# Fitting a minibinder to a sigma-70 factor

The surface this binder covers is mostly helical, a hydrophobic patch of leucine, valine and phenylalanine side chains bordered by arginines and other polar groups. It belongs to an RNA polymerase sigma-70 factor from Bacteroidota, and the sequence used may be just one domain. The 69-residue minibinder meets it mainly with beta strands and a helix.

Target sequence: MQEQFEIIYRTYYNTLRNVVENIINDKDASHDVVQEVFLKLWRKRDELDLILDKRSYLFRSSINASITYLEHNKHCVQLTDVIAGTENADSTILTKELELKVQIALDKLPPKCKAIFILSRFENMKYKEIAAFLDVSEKTIENQIGIALKRMRDDLKRYLTKGFSSFHQTK

Starting binder: MLREEIFKNDKIKLMLYYDDKDGEIDLSLFFKNDDGKWKMVDFLVAEDDEELVEMIAEHSKIIKERLKQ

Backbone model:
């Protein structure tokens, strides 16, 4: 039983922490979230054989914990905090600004919407797999992605060279 | 729903997603940071072919600047 738990921990810990970190954008908090998921699994260690799909259990638990974390921790990364801390060439400074703007736009998404977008676009999960993890319909996932795409498009509009930026605004 | 890896090396990843039912296309540009983690540095959504061409041009500028480093 303890040997089975240790194998599961070694198999999934880093994968889950990376997924959680992508959702909550806080490296230290991602460790805390995943550790709590594994503490809950440890309390069930004598019943591990009753969990037929341990991967789905761990992903569902970690994603739900990430959403709960986002619901209780609503602060966003500020532009000045990130840019002021870098020593960069001009092209590196532009890339850091773009990355920050993407993160700010992600942080404006509702927590569940953000998690679904990140599972699809960062983790390359298919909608059917996400739906199974969250115990929702595939249509629900499609709807949440549609919301995310619209909000991300609106937030991340930028001017292209000359008149083509005006063309984007008419849509 | 289709997804394609348009370009990838050890530092850069460009992903395309499209749904042929509603015609929306999005592009996600990732750079790998010093810790080896992929970070999304740009995200664009196209509603038609003209927007897609402009998005590809914009990502190409960003990729070219990265490759000079």
């Amino acid at each position: 039983m303890q040997e089975q738990f240790e194998i599961i921990y070694r198999t999934y810990y880093n994968t889950l922490r990376n997924v959680v970190e992508n959702i909550i954008n806080d490296k230290d908090a991602s460790h805390d979230v995943v550790q709590e998921v594994f503490l809950k699994l440890w309390r069930k260690r004598d019943e591990l054989d009753l969990i037929l799909d341990k991967r789905s259990y761990l992903f569902r638990s970690s994603i739900n914990a990430s959403i709960t974390y986002l619901e209780h921790n609503k602060h966003c990364v500020q532009l000045t905090d990130v840019i002021a801390g870098t020593e960069n060439a001009d092209s590196t400074i532009l890339t850091k600004e773009l990355e920050l703007k993407v993160q700010i736009a992600l942080d404006k998404l509702p927590p569940k919407c953000k998690a679904i977008f990140i599972l699809s676009r960062f983790e390359n999960m298919k909608y059917k797999e996400i739906a199974a993890f969250l115990d929702v319909s595939e249509k629900t996932i499609e709807n949440q992605i549609g919301i995310a795409l619209k909000r991300m498009r609106d937030d991340l509009k930028r001017y292209l060279t000359k008149g083509f930026s005006s063309f984007h605004q008419t849509k | 729903m289709l997804r394609e890896e348009i370009f990838k090396n050890d530092k850069i990843k460009l992903m395309l997603y499209y749904d042929d039912k509603d015609g929306e296309i999005d592009l996600s540009l990732f750079f790998k940071n010093d810790d080896g983690k992929w970070k999304m540095v740009d995200f664009l959504v196209a509603e038609d072919d003209e927007e897609l061409v402009e998005m590809i041009a914009e990502h190409s500028k960003i990729i070219k600047e990265r490759l000079k480093q």

All structures and outcomes here come from computation, and none has been confirmed by experiment. Every substitution is in the binder. Each mutant is made from and compared with the reference, the best design so far, which at first is the starting binder.

## Arginine 3 to glutamate, valine 45 to tryptophan, aspartate 48 to tyrosine

Is this mutant a predicted gain, loss or wash? A large loss, with no reliable placement on the target. In the reference, Arg3 hydrogen-bonds to the backbone of target Asn124, Val45 lies against target Arg153 and bonds to it through its own backbone, and Asp48 has no lasting partner. The charge reversal or tryptophan's bulk may disturb these contacts.

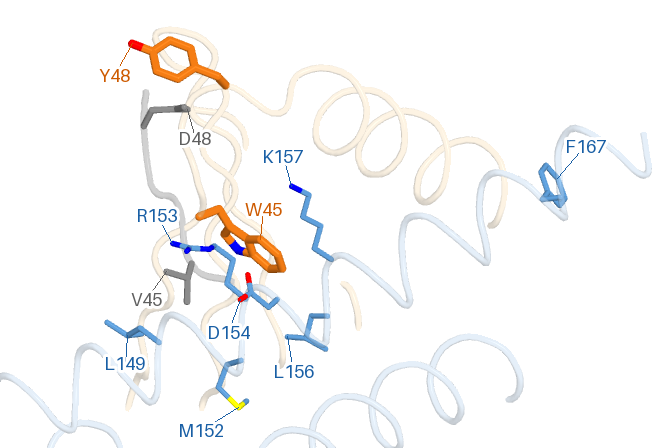
Valine 45 to tryptophan and aspartate 48 to tyrosine near target Arg153, with old side chains gray, new ones orange and target residues blue. In every panel, a dashed line is a polar contact in that particular model; the discussion ignores those that don't recur across predictions.

## Phenylalanine 30 to arginine, phenylalanine 31 to isoleucine, glutamate 51 to glycine

True or false: this mutant is predicted to bind more weakly? True, far more weakly, and no trustworthy complex emerges. Binder Phe30 and Phe31 rest on target Phe122 and Thr95, while binder Glu51 forms a salt bridge with target Arg153. Placing a charge against an aromatic ring and deleting that bridge could both be costly.

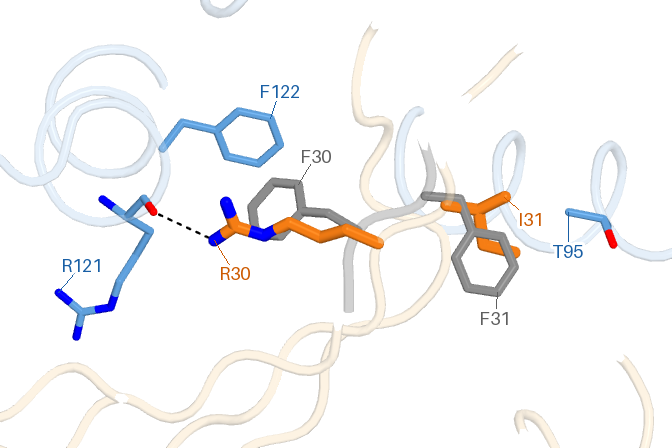
Phenylalanine 30 to arginine and phenylalanine 31 to isoleucine, with target Thr95, Arg121 and Phe122.

## Valine 45 to tyrosine, glutamate 50 to leucine, glutamate 54 to methionine

What do these substitutions do to the modelled strength of the complex? They weaken it greatly, leaving its arrangement uncertain. Binder Glu50 only grazes target Phe167, and binder Glu54 leans on target Leu160 and Phe164. Hydrophobic replacements look reasonable there, but they arrive with another large ring at position 45, which may crowd target Arg153.

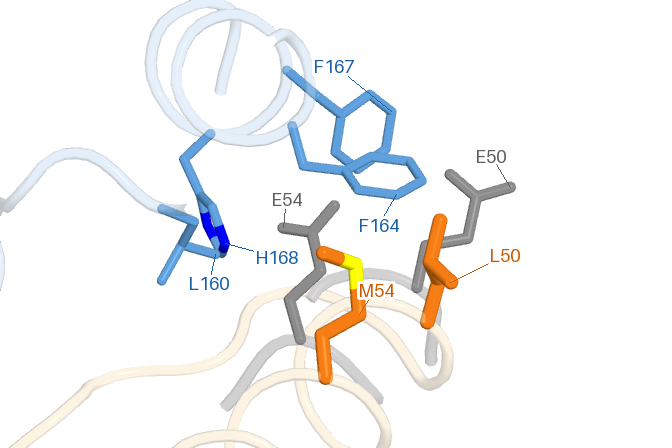
Glutamate 54 to methionine and glutamate 50 to leucine, overlaid on the reference pose near target Leu160, Phe164 and Phe167.

## Tyrosine 17 to glutamate, glutamate 51 to arginine, glutamate 54 to glutamine, glutamine 69 to glutamate

Would swapping the reference for this mutant improve predicted binding? No, it is a severe setback, without a credible docking. The binder gives up the Tyr17 ring that lies against target Arg121, and puts a positive charge where Glu51 paired with target Arg153, which could repel it. Binder Gln69, hydrogen-bonded to target Ser91 and Thr92, also loses its ability to donate a side-chain bond.

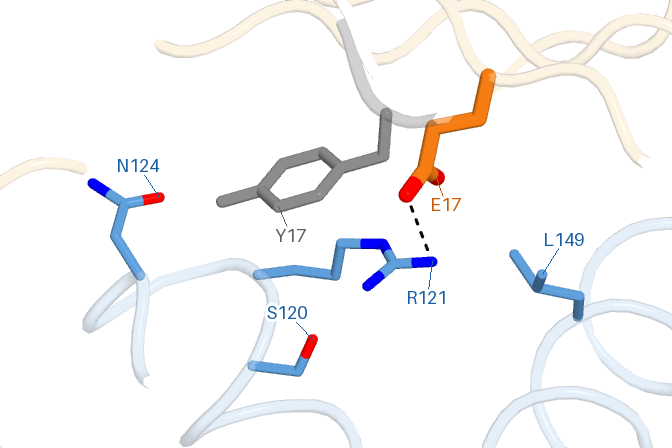
Tyrosine 17 to glutamate, with target Ser120, Arg121 and Asn124.

## Phenylalanine 30 to methionine, methionine 40 to leucine, aspartate 42 to glycine

Is this mutant expected to bind worse than the reference? Yes, much worse, and its position is unresolved. Binder Met40 nestles among target Val102, Phe117 and Phe122, the last shared with binder Phe30. Branched leucine may fit there less well than flexible methionine. Glycine also removes binder Asp42's salt bridge to target Arg158 and could loosen the strand.

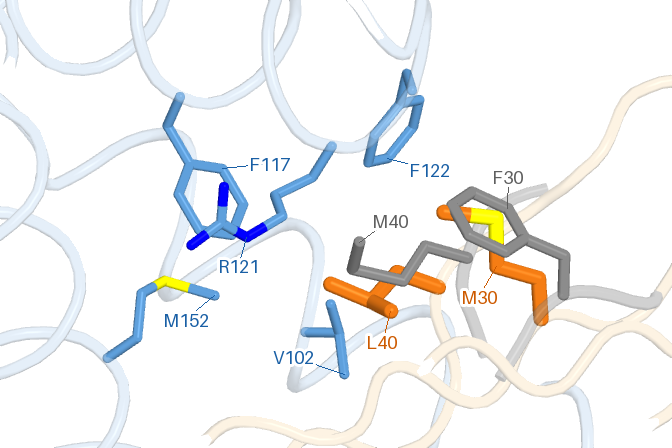
Methionine 40 to leucine and phenylalanine 30 to methionine, with target Val102, Phe117 and Phe122.

## Arginine 3 to glycine, aspartate 26 to leucine, aspartate 42 to tryptophan

As a quick check, is the prediction a gain, loss or wash? A heavy loss, with no dependable binding arrangement. The binder sheds the side chain that meets target Asn124, along with the acids that pair with target Arg121 and Arg158. Leucine might preserve Asp26's contact with target Leu149, but it cannot balance an arginine's charge.

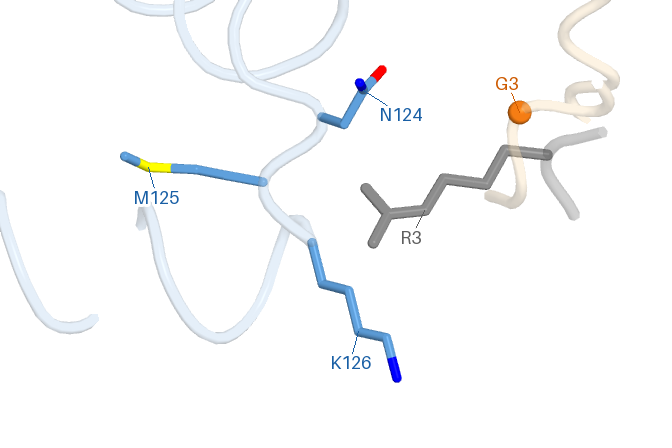
Arginine 3 to glycine, with target Asn124, Met125 and Lys126.

## Aspartate 26 to tyrosine, aspartate 42 to asparagine, leucine 44 to isoleucine, glutamate 51 to leucine

True or false: these substitutions weaken computed binding? True, drastically, and the mutant finds no convincing seat. Binder Leu44 merely brushes target Arg158, but the substituted acids form salt bridges with target Arg121, Arg158 and Arg153. Neutralizing them together plausibly spoils the match to this positively charged border.

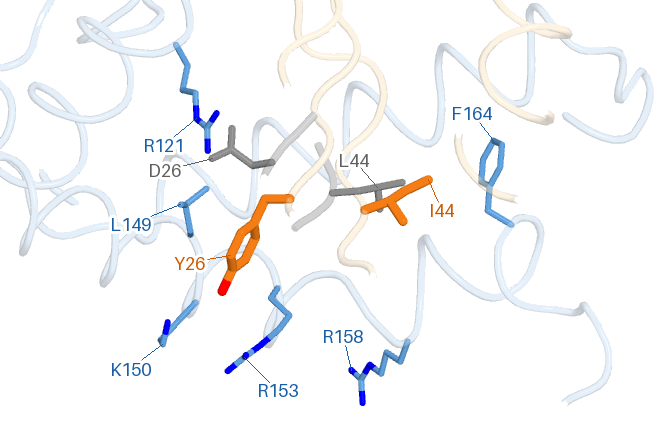
Aspartate 26 to tyrosine and leucine 44 to isoleucine, with target Arg121, Leu149 and Arg158.

## Phenylalanine 31 to leucine, lysine 37 to valine, lysine 39 to glutamate

How does this mutant affect the predicted strength of the complex? It weakens it sharply, and no reliable structure results. Binder Phe31 touches target Thr95, Lys37 hydrogen-bonds to target Asn18 and Asn22, and Lys39 lies against target Glu99. Glutamate at position 39 would bring like charges together, one possible cause of the drop.

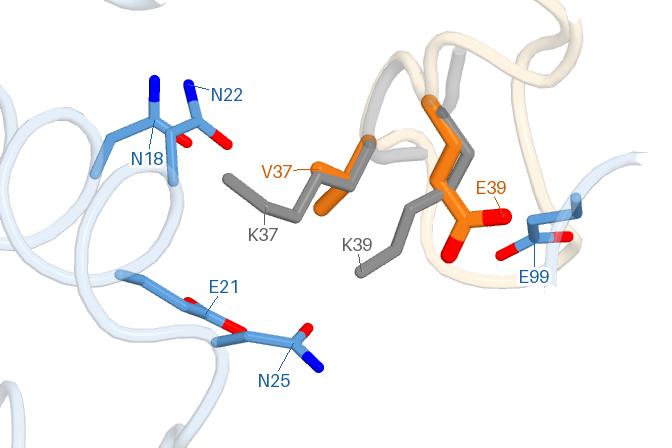
Lysine 37 to valine and lysine 39 to glutamate, overlaid on the reference pose near target Asn18, Asn22 and Glu99.

## Glutamate 24 to aspartate, aspartate 26 to glutamate, alanine 46 to tryptophan, glutamate 65 to threonine

Would this mutant be expected to improve on the reference? No, it is a major step back, with its placement in doubt. Binder Glu24, Ala46 and Glu65 only skim target Leu149, Arg153 and Ser91, respectively. Position 26 keeps its charge, so the bridge to target Arg121 may need aspartate's shorter reach, though the bulky tryptophan could equally be responsible.

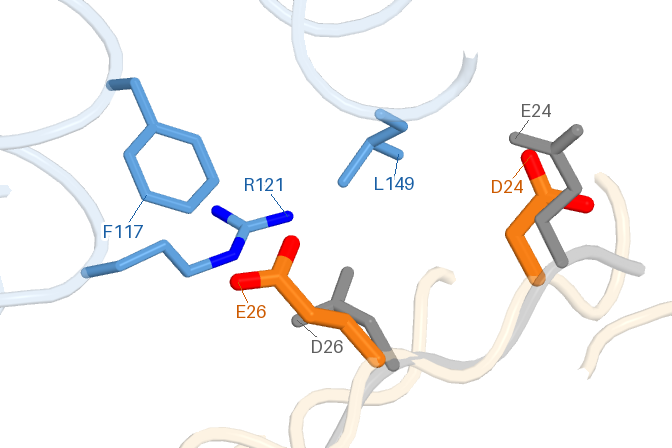
Aspartate 26 to glutamate and glutamate 24 to aspartate, overlaid on the reference pose near target Arg121 and Leu149.

## Arginine 3 to asparagine, phenylalanine 30 to leucine, phenylalanine 31 to lysine, lysine 37 to isoleucine

Is this mutant a worse binder in the prediction? No, it is about equivalent, and the reference stays. Binder Asn3 still hydrogen-bonds to target Asn124, and Leu30 still meets target Phe122. Binder Lys31 leaves target Thr95, while Ile37 trades hydrogen bonds for packing against target Arg17, Asn18 and Glu21.

Nearby, binder Asp35 bonds to target Arg17 and Lys27, and binder Trp38 to target Asn18. These gains may offset contacts lost along target Thr95, Leu98 and Glu99.

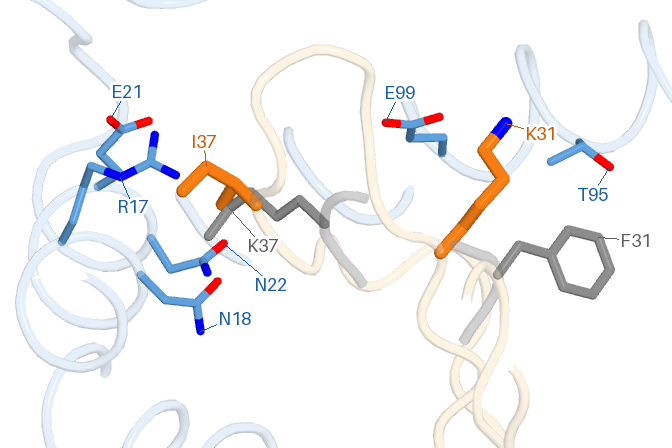
Lysine 37 to isoleucine and phenylalanine 31 to lysine, with target Arg17, Asn18, Glu21 and Thr95.

## Phenylalanine 30 to glutamine, valine 41 to histidine, glutamate 58 to tryptophan

Does this come out as a computed gain, loss or wash? A clear loss. Binder Gln30 still touches target Phe122, though a polar amide probably suits that ring less well. Binder His41 keeps target Thr95 but drops Glu99, and binder Lys39 and Ile62 part from target Glu99 and Leu98. New packing of binder Trp58 on target Phe164, and a hydrogen bond from binder Tyr17 to the backbone of target Arg121, apparently do not compensate.

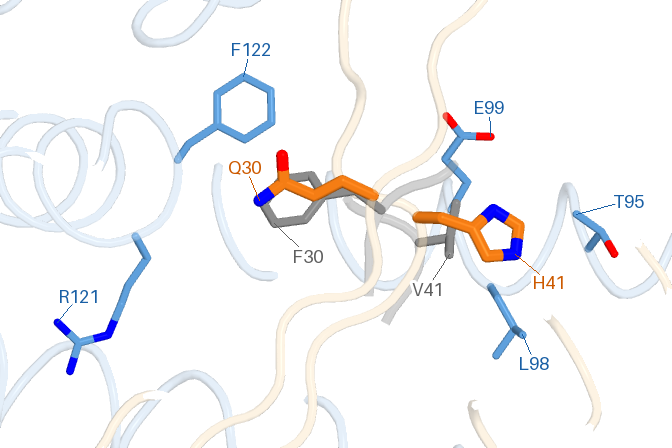
Valine 41 to histidine and phenylalanine 30 to glutamine, with target Thr95, Glu99 and Phe122.

## Arginine 3 to alanine, lysine 37 to arginine, phenylalanine 43 to tyrosine, glutamate 54 to lysine

True or false: the modelled binding gets weaker? True, by a wide margin, and no firm pose appears. Binder Phe43 sits among target Phe117, Leu149, Met152 and Leu156, and tyrosine preserves its ring. Alanine cannot make a side-chain hydrogen bond to target Asn124, position 37 grows beside target Asn18 and Asn22, and position 54 reverses charge beside target Leu160. Their effects cannot be separated here.

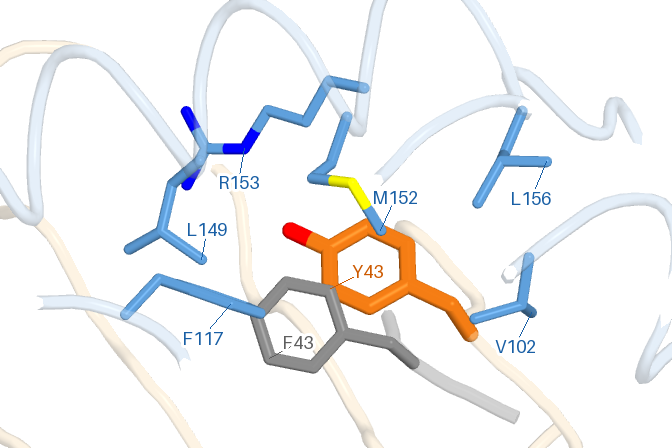
Phenylalanine 43 to tyrosine, with target Phe117, Leu149, Met152 and Leu156.

## Lysine 13 to isoleucine, alanine 46 to glycine, glutamate 51 to lysine, glutamate 54 to glutamine

What happens to the expected strength of the complex? It falls steeply, with no believable docking. Binder Lys13 has no regular target contact and Ala46 hardly any. Lysine at position 51 replaces the acid paired with target Arg153, and the neighboring Glu54 loses its charge too, so this part of the binder may become too positive.

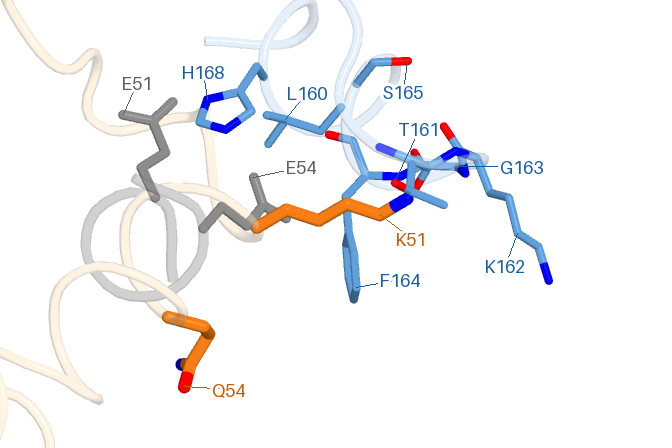
Glutamate 51 to lysine and glutamate 54 to glutamine, overlaid on the reference pose near target Leu160 and Phe164.

## Tyrosine 17 to isoleucine, valine 41 to histidine, aspartate 42 to glutamate

Would adopting this mutant improve predicted binding? No, it is a large setback, and the complex cannot be placed reliably. Binder positions 41 and 42 face target Thr95, Glu99 and Arg158. An earlier mutant with His41 still docked, so suspicion also falls on the longer acid and on losing the Tyr17 ring against target Arg121.

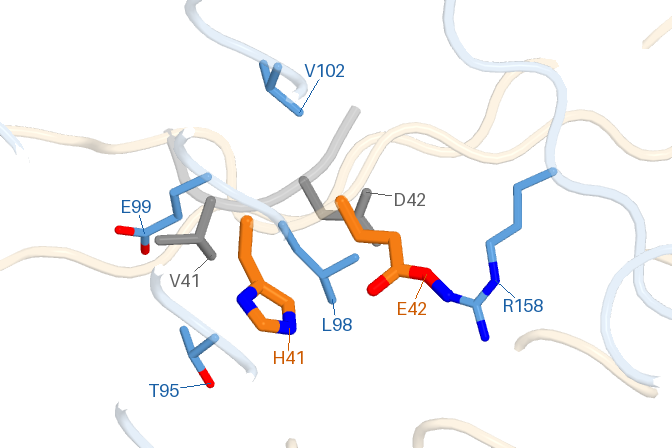
Valine 41 to histidine and aspartate 42 to glutamate, with target Thr95, Glu99 and Arg158.

## Aspartate 19 to asparagine, glutamate 24 to valine, phenylalanine 43 to tyrosine

Is this mutant predicted to bind worse than the reference? No, it is plainly better, and it becomes the reference with all three substitutions. Binder Tyr43 keeps the same hydrophobic partners, Val24 still only grazes target Leu149, and Asn19, like the aspartate before it, has no steady partner. Binder Val41 even loses touch with target Glu99. The contacts do not explain the gain, but Tyr43 is evidently tolerated, which suggests its companions sank the earlier mutant that carried it.

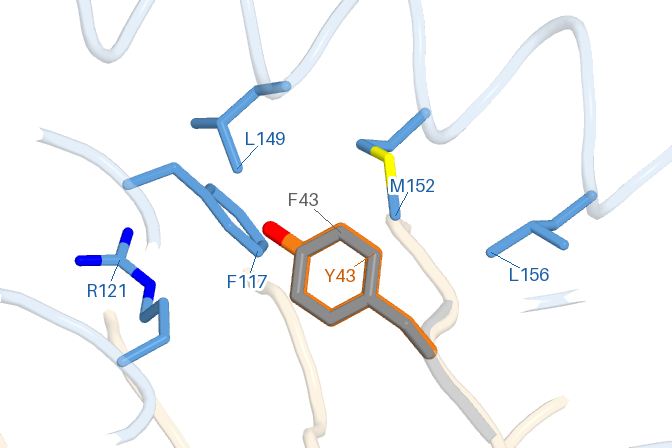
Phenylalanine 43 to tyrosine, with target Phe117, Leu149, Met152 and Leu156.

## Aspartate 22 to histidine, aspartate 42 to alanine, isoleucine 56 to phenylalanine, glutamate 65 to aspartate

Against the updated reference, is this a predicted gain, loss or wash? A clear gain, and all four substitutions are kept. Binder Asp22 had no stable contact, whereas His22 hydrogen-bonds to the backbone of target Glu142 and rests on target Gly146 and Leu149. Alongside it, binder Lys21 reaches target Glu142, and binder Asn19 bonds to target Arg121 and touches Leu149. Removing an acid may ease this loop's approach to the glutamate.

Binder Asp65 hydrogen-bonds to target Ser91 as Gln69 lets go of it. Binder Asp42 no longer bridges to target Arg158 in this reference, so alanine probably sacrifices little, and position 56 stays off the interface. No single substitution can be credited.

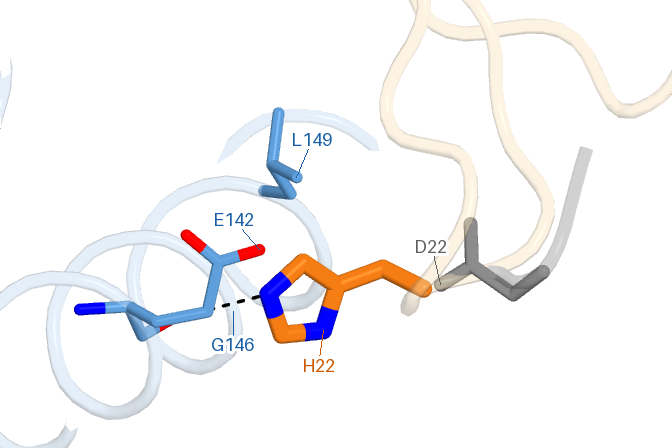
Aspartate 22 to histidine, with the old binder overlaid on the new pose near target Glu142, Gly146 and Leu149.

## The resulting design and the target's preferences

This last mutant is the best overall, with a confidently modelled interface and far better predicted binding than the start.

Final binder: MLREEIFKNDKIKLMLYYNDKHGVIDLSLFFKNDDGKWKMVAYLVAEDDEELVEMFAEHSKIIKDRLKQ

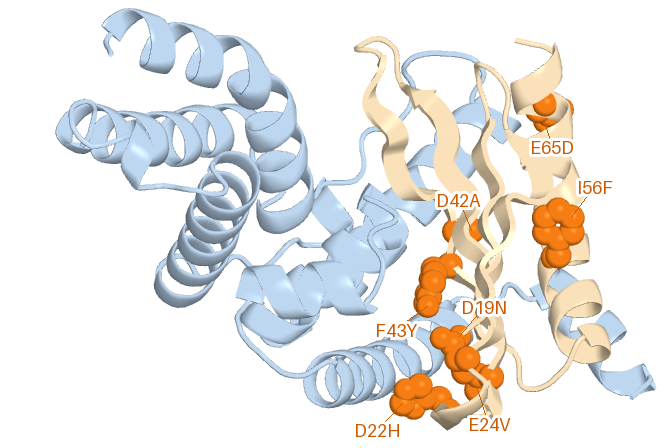
The whole final complex, with the target pale blue, the binder pale orange and side chains that differ from the start as orange spheres.

Because substitutions always come in groups, preferences at single positions are inferences. The predictions favor a hydrophobic center: an aromatic ring at binder position 43 against target Phe117, Met152 and Leu156, methionine at 40 against target Val102 and Phe122, and phenylalanine or perhaps leucine at 30.

Around that center, they favor binder Asp26 and Tyr17 against target Arg121, and a hydrogen-bonding side chain at position 3 for target Asn124. Target Arg153 appears to suit a compact valine at binder position 45 and a nearby acid, supplied by Glu51 at the start and Glu47 at the end. The best design extends its edges with Asn19 toward target Arg121, His22 toward target Glu142 and Asp65 toward target Ser91.

The predictions argue against large rings at binder position 45, positive charge at 51, histidine at 41, replacing Tyr17 or Asp26, and stripping away several arginine-facing acids at once.